Biochemist: The target is a RimJ/RimL family protein N-acetyltransferase from Solirubrobacter, possibly just one domain of it, and the binder is an antibody Fv.

Target sequence: MPSLPIPEGLAREDVVLRRLRTRDAGPFAAAFREDPTLGVLIGADEDPTENGVRRFIARQPGLRARGEFLGLAVTDTSRRPFLGHVMLHTIAWRHKRAEVGYWLVPAARGHRVGHTAVSLLVDWAFATLELDRIEITTTPDNAPARALAHSLGFEQEGVMVSRNLERGRRVDVVLLARLRK

Starting Fv: VH: EVQLQESGPSLVKPSQTLSLTCSVTGDITEFDLYSWIRKFPGNKLEYMGYIRGNGTIRYHPSLKSRISITRDTSKNQYYLQLNSVTTEDTATYYCARNLLEYWGQGTSVTVSS VL: DIVLTQSPATLSVTPGDSVSLSCRASQSVYKLLHWYQQKSHESPRLLIKYASTLESGIPSRFSGSGSGTDFTLSINSVETEDFGMYFCQQDLQYPVTFGGGTKLEIK

Structure prediction before any mutation:
Amino acid sequence: MPSLPIPEGLAREDVVLRRLRTRDAGPFAAAFREDPTLGVLIGADEDPTENGVRRFIARQPGLRARGEFLGLAVTDTSRRPFLGHVMLHTIAWRHKRAEVGYWLVPAARGHRVGHTAVSLLVDWAFATLELDRIEITTTPDNAPARALAHSLGFEQEGVMVSRNLERGRRVDVVLLARLRK
Amino acid sequence: EVQLQESGPSLVKPSQTLSLTCSVTGDITEFDLYSWIRKFPGNKLEYMGYIRGNGTIRYHPSLKSRISITRDTSKNQYYLQLNSVTTEDTATYYCARNLLEYWGQGTSVTVSS
Amino acid sequence: DIVLTQSPATLSVTPGDSVSLSCRASQSVYKLLHWYQQKSHESPRLLIKYASTLESGIPSRFSGSGSGTDFTLSINSVETEDFGMYFCQQDLQYPVTFGGGTKLEIK
């Protein structure tokens, strides 16, 4: 299992991706309190506490070393605010395939922040990790995520019926993919 | 803002190839998706296929043997060719962008001998 | 192909009436259903995206509702500029399909 490097210099316009820092734990957890629908949208079993996020951040070096997960903070050119989270996950090295996910704090939505953040990570992952295929999965009703995926050249491949168990319910999942070119 | 304009012949003979152009101006990305749609007499709409700015293409299965959608990115033009036309291909032809939020004016094509 | 059935085919109303147009899908399209207006001698215009989201610049008298297989476009207090054709469209799966349309005409 190859290790995952921390991307350096991933920035475009006023969006910067950086590693998660302990100081992000507060605003990370606060986003779920400010928007009660967020945990449902991302399929979390429960909303994270600040202490839970601190533990998650502490685990990141180990996850990268094992090639299992790369999580980054979405921020601006000052690198101080936490605007959201973008991640590479469900990595199948044998198949040169991974999934990308994201979410933004409520105040960062409605702009190009999500588009730019996901574009930065996807382009880096294709170039640096030499993946052949990157996937986005989302619920059919998550119109913002679906529109973002389409705007980045992802093509819908289907609806996976009853794919996930989320908060005690079976949910359908839309699969979108982009191939290395 | 984006503007789309279709152009091409208004009359084509049966068995010939229909060739249309969609000219695009405005804010454009390589992932923008340009669709061809036609409206038959009687107001039936049919989605024919699309091309993205990066060249990715998808055709309606029923047209796949006769349709070709191509592009010239230096001109921001997107082309429709429909081979072996019949009178059943008489329609108004439109190009549209992405979630079909922007449509051209349409061009009326009659297939008749 | 996902078949979209619109009803009624024609709806005759007086300006000021409130109306509802129906679109029924042959299978669930979740909320991946859009509504278009086409006036005489004009190209189609997007009104409602994702079943219920009003497109920028569309008057608030238009609204959409529904999910799954049954969808409704509502016009509260029809104005004279609203007469024309209305189409629903799904983008759940390829090929993208349209309903047969509803003609809204003056009584």

Where is the site?

Structural biologist: It covers a helix containing Ala143, Arg146 and His150, strand residues including Glu155, Gln156 and Val159, and loop residues such as Pro140, Asp141 and Asp172. Binder residues are marked HC or LC for heavy or light chain, numbered sequentially along each chain; unmarked residues are the target's. All structures and binding effects here are computed, not measured. Each candidate is compared with the baseline, the best design so far.

Biochemist: What does LC Tyr30Leu do?

Structural biologist: LC Tyr30, in CDR-L1, lies against Pro140, Val159 and Asp172 and hydrogen bonds to Asp172. The substitution is predicted to destabilize the complex greatly, and the tyrosine stays. No reliable binding pose emerges, perhaps because leucine offers neither the broad ring nor the hydroxyl.

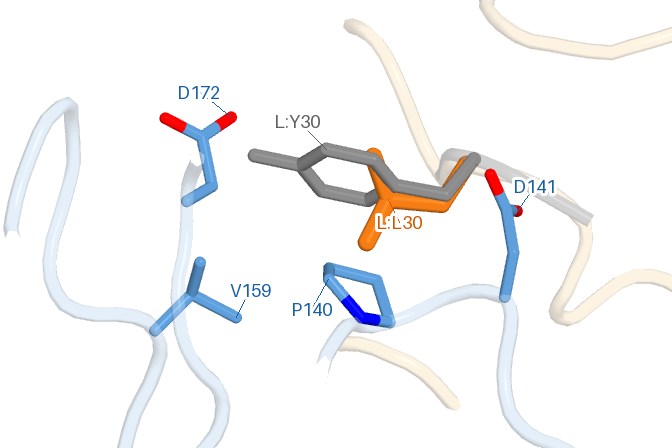
LC Tyr30Leu overlaid on the baseline pose near Pro140, Val159 and Asp172, with the old side chain gray, the new one orange and target residues blue. Each close-up shows one of several predicted models, with close polar atoms joined by dashes; the discussion ignores those that don't recur across predictions.

Biochemist: And HC Leu99Phe?

Structural biologist: HC Leu99, in CDR-H3, makes no consistent contact with the target. Phenylalanine is predicted to stabilize the complex and enters the baseline. It rests against Ala147 and His150, so the larger ring probably reaches helix surface that leucine leaves uncovered.

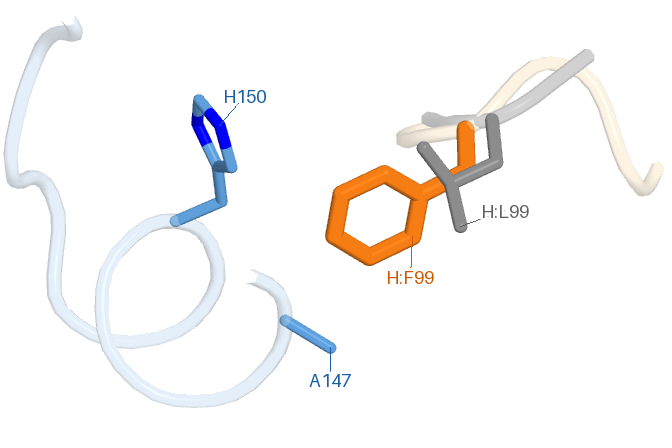
HC Leu99Phe beside Ala147 and His150.

Biochemist: What about LC Tyr30Asp with LC Leu32Glu?

Structural biologist: LC Tyr30 covers the patch around Pro140 and Asp172, while LC Leu32, in the same loop, touches Arg146. A large destabilization is predicted, so neither is kept. The binder cannot be placed with confidence. Glutamate might in principle pair with Arg146, but aspartate removes the ring and brings negative charge near Asp172. Their separate effects are unresolved.

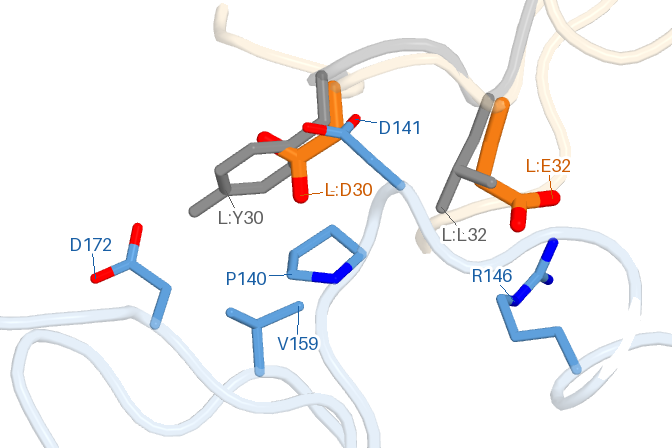
LC Tyr30Asp and LC Leu32Glu overlaid on the baseline pose near Pro140, Arg146, Val159 and Asp172.

Biochemist: How does LC Tyr30Glu fare alone?

Structural biologist: It replaces the same ring and its hydrogen bond to Asp172. This candidate is predicted to destabilize the complex severely and is dropped. Its pose is also uncertain. Charge repulsion may contribute, but neutral leucine fares poorly too, so losing the tyrosine is the likelier common cause.

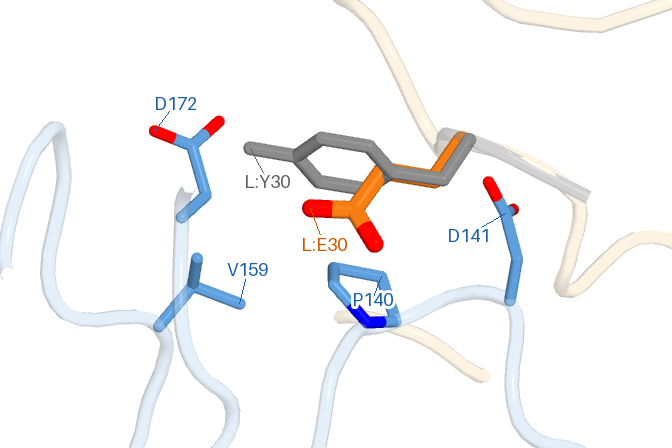
LC Tyr30Glu overlaid on the baseline pose near Pro140, Asp141, Val159 and Asp172.

Biochemist: What happens with HC Phe31Leu?

Structural biologist: In the starting design, HC Phe31 of CDR-H1 sits against Leu152, Gly153 and Arg178. The prediction is a much less stable complex, so phenylalanine remains. There is no dependable pose to inspect, but a flat ring may cover the exposed backbone at Gly153 better than a branched chain does.

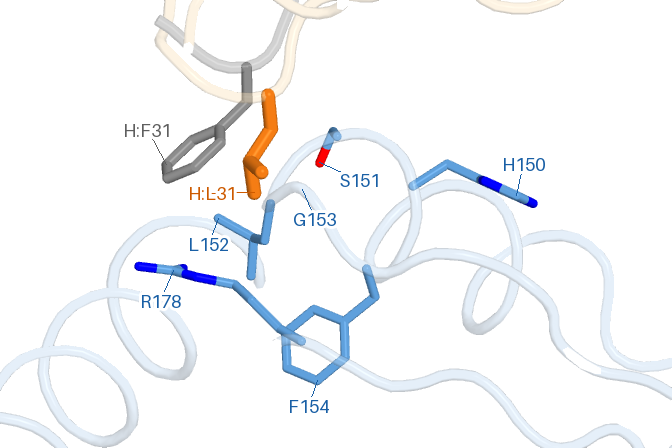
HC Phe31Leu overlaid on the baseline pose near Leu152, Gly153 and Arg178.

Biochemist: And LC Tyr50Gln?

Structural biologist: LC Tyr50, in CDR-L2, touches Ala143. Glutamine is predicted to stabilize the complex and is carried forward. It still touches Ala143, and elsewhere His150 gains packing from HC Leu33 and a hydrogen bond from HC Asn98. The slimmer side chain may let the Fv settle more closely onto the helix.

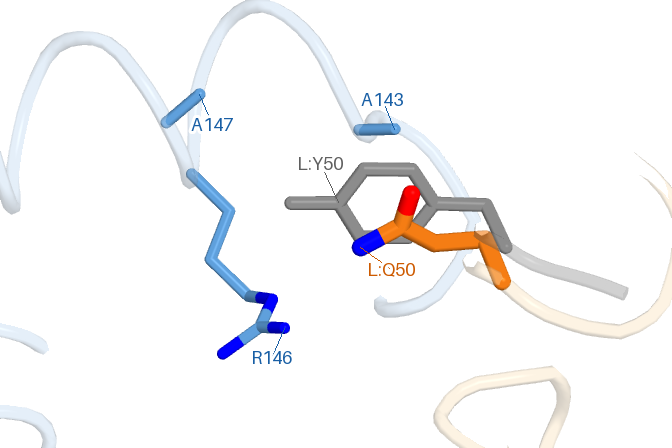
LC Tyr50Gln beside Ala143, Arg146 and Ala147.

Biochemist: Suppose HC Phe31Ser is combined with HC Phe99Ser?

Structural biologist: HC Phe31 covers the area around Leu152 and Gly153, and HC Phe99 covers Ala147 and His150. Together the serines are predicted to destabilize the complex greatly, and both rings are retained. No convincing pose is found. Serine is probably too small and polar to replace that packing, though the cost cannot be divided between the positions.

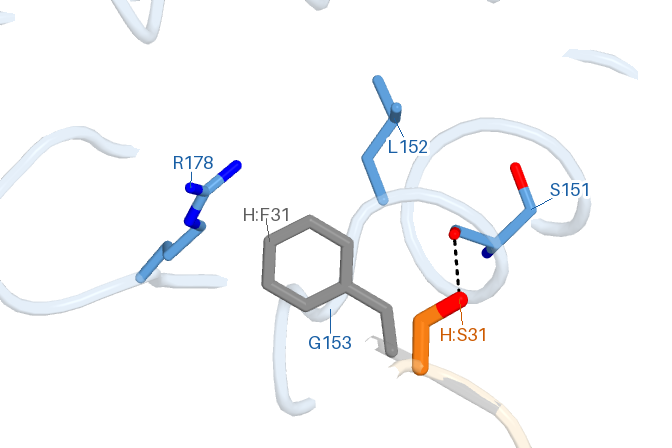
HC Phe31Ser near Ser151, Leu152, Gly153 and Arg178.

Biochemist: What does HC Leu33Gln bring?

Structural biologist: HC Leu33, in CDR-H1, now leans on His150. Stabilization is predicted, and glutamine joins the baseline. It keeps that contact, while HC Arg52 also comes to pack against His150. An amide may suit the polar surroundings of the histidine better, although no hydrogen bond from it to the target appears.

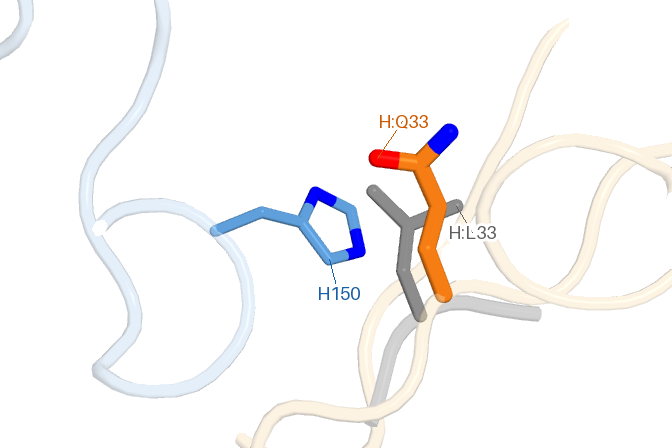
HC Leu33Gln beside His150.

Biochemist: How does HC Phe31Leu behave on this baseline?

Structural biologist: Here the ring contacts Ser151, Leu152 and Gly153. Leucine is again predicted to destabilize the complex strongly and is set aside. It keeps Leu152 and Gly153 but loses Ser151. Packing also disappears between HC Asn98 and His150 and between LC Tyr30 and Val159, while HC Arg58 gains a hydrogen bond to the Gln156 backbone and LC Tyr30 meets Asp141. These scattered shifts suggest that the ring helps seat the whole Fv.

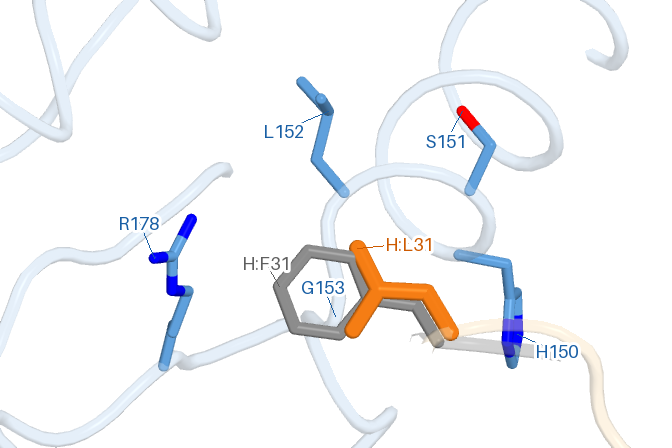
HC Phe31Leu near Ser151, Leu152 and Gly153.

Biochemist: What about LC Leu32Val with LC Leu92Ile?

Structural biologist: LC Leu32 touches Arg146. LC Leu92, in CDR-L3, lies against Val159, and its backbone hydrogen bonds to Gln156. The pair is predicted to stabilize the complex, so both are adopted. Those contacts persist, and LC Lys31 gains packing against Asp141. Side chains branched close to the backbone may refine the fit of these loops, but neither can be credited alone.

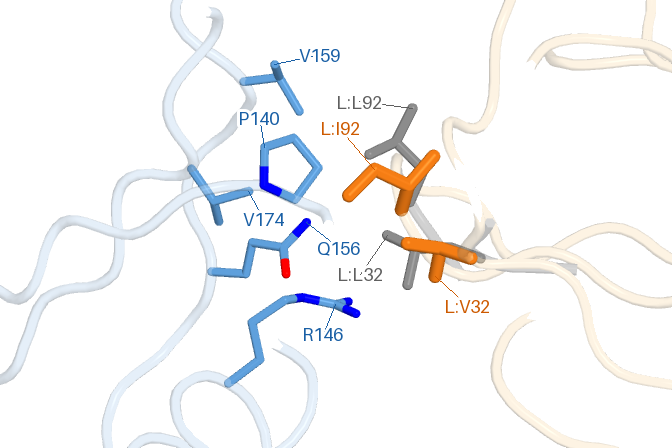
LC Leu32Val and LC Leu92Ile near Arg146, Gln156 and Val159.

Biochemist: And HC Glu101Asp with LC Gln93Ile?

Structural biologist: HC Glu101, in CDR-H3, has no lasting target contact, and LC Gln93, in CDR-L3, only grazes Gln156. The complex is predicted to be more stable, and both enter the baseline. Neither new residue contacts the target consistently. However, HC Arg52 gains packing against Glu155, LC Ile92 reaches Arg146, and HC Arg58 hydrogen bonds to the Gln156 backbone, while HC Asn98 loses its packing against His150. The effect looks indirect, and the contacts do not reveal which substitution causes it.

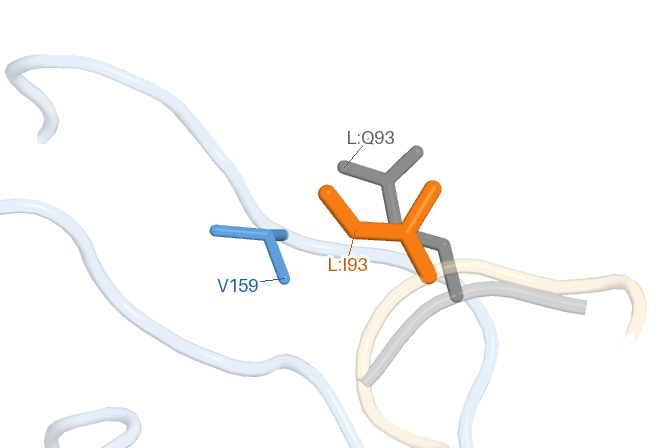
LC Gln93Ile shown with Val159.

Biochemist: What follows from HC Arg52Gln with LC Lys31Thr?

Structural biologist: HC Arg52, in CDR-H2, forms a salt bridge with Glu155, hydrogen bonds to His150 and to the backbones of His150 and Phe154, and lies across Gly153. LC Lys31, in CDR-L1, touches Asp141 and hydrogen bonds to it through the backbone. This candidate is predicted to destabilize the complex greatly, leaving the baseline unchanged. Glutamine keeps only the Phe154 bond and packing against Glu155. Threonine adds a hydrogen bond to Asp141, and HC Arg58 takes up a salt bridge with Glu155. Those gains apparently cannot replace the arginine's network, although losing the lysine may also matter.

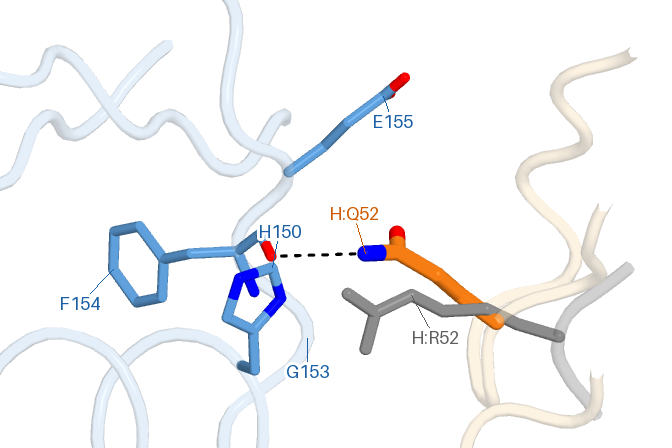
HC Arg52Gln near His150, Gly153, Phe154 and Glu155.

Biochemist: And HC Tyr50His with HC Arg52Asn?

Structural biologist: HC Tyr50, also in CDR-H2, packs against and hydrogen bonds to Glu155, which HC Arg52 links to His150 and Phe154. A large destabilization is predicted, and neither is carried forward. Histidine hardly reaches Glu155. Asparagine touches and hydrogen bonds to it, but the salt bridge and the links to His150, Gly153 and Phe154 vanish, as does HC Thr56's contact with Glu155. The shorter side chains probably cannot span this surface.

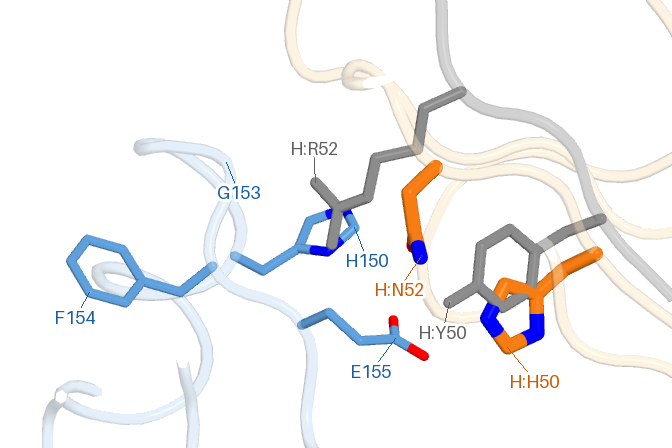
HC Tyr50His and HC Arg52Asn near His150, Gly153, Phe154 and Glu155.

Biochemist: What does HC Asn54Gln do?

Structural biologist: HC Asn54, in CDR-H2, just brushes Lys181. Predicted stability is essentially unchanged, so asparagine stays. Glutamine finds no steady contact, which fits a position at the edge of the interface.

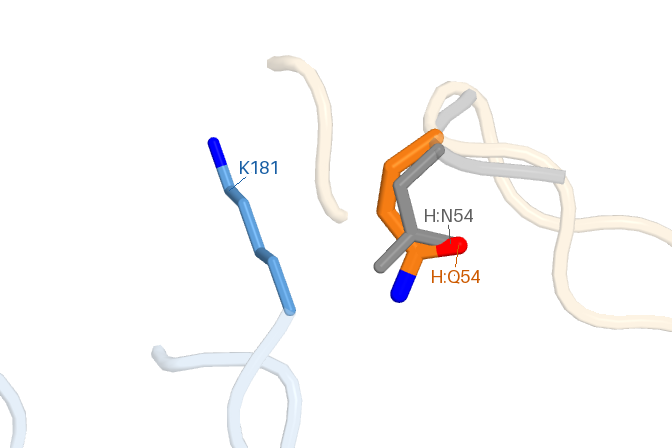
HC Asn54Gln near Lys181.

Biochemist: Which design is best overall?

Structural biologist: The one carrying HC Leu33Gln, Leu99Phe and Glu101Asp with LC Leu32Val, Tyr50Gln, Leu92Ile and Gln93Ile. It is predicted to form a far more stable complex than the starting Fv, with a confidently modelled interface.

Final Fv: VH: EVQLQESGPSLVKPSQTLSLTCSVTGDITEFDQYSWIRKFPGNKLEYMGYIRGNGTIRYHPSLKSRISITRDTSKNQYYLQLNSVTTEDTATYYCARNFLDYWGQGTSVTVSS VL: DIVLTQSPATLSVTPGDSVSLSCRASQSVYKVLHWYQQKSHESPRLLIKQASTLESGIPSRFSGSGSGTDFTLSINSVETEDFGMYFCQQDIIYPVTFGGGTKLEIK

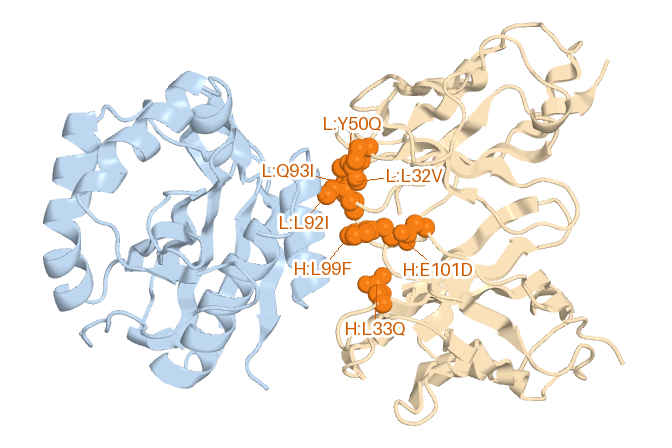
The whole final complex, with the target pale blue, the binder pale orange and side chains that differ from the start as orange spheres.

Biochemist: So what does this target want from a binder?

Structural biologist: The predictions favor aromatic rings at three places: LC Tyr30 over Pro140 and Val159 with a hydrogen bond to Asp172, HC Phe31 over Ser151 to Gly153, and HC Phe99 against Ala147 and His150. They also favor a long, positive HC Arg52 linking His150, Phe154 and Glu155, with HC Tyr50 alongside, though that evidence comes from paired substitutions.

Glutamine suits HC position 33 beside His150, and LC position 50, where in the final model it touches Ala143 and hydrogen bonds to Arg146. LC Val32 and LC Ile92 together provide compact hydrophobic packing around Arg146 and Val159. On these predictions, avoid trading the three rings for smaller side chains, placing an acid at LC position 30, or shortening the residues that hold Glu155.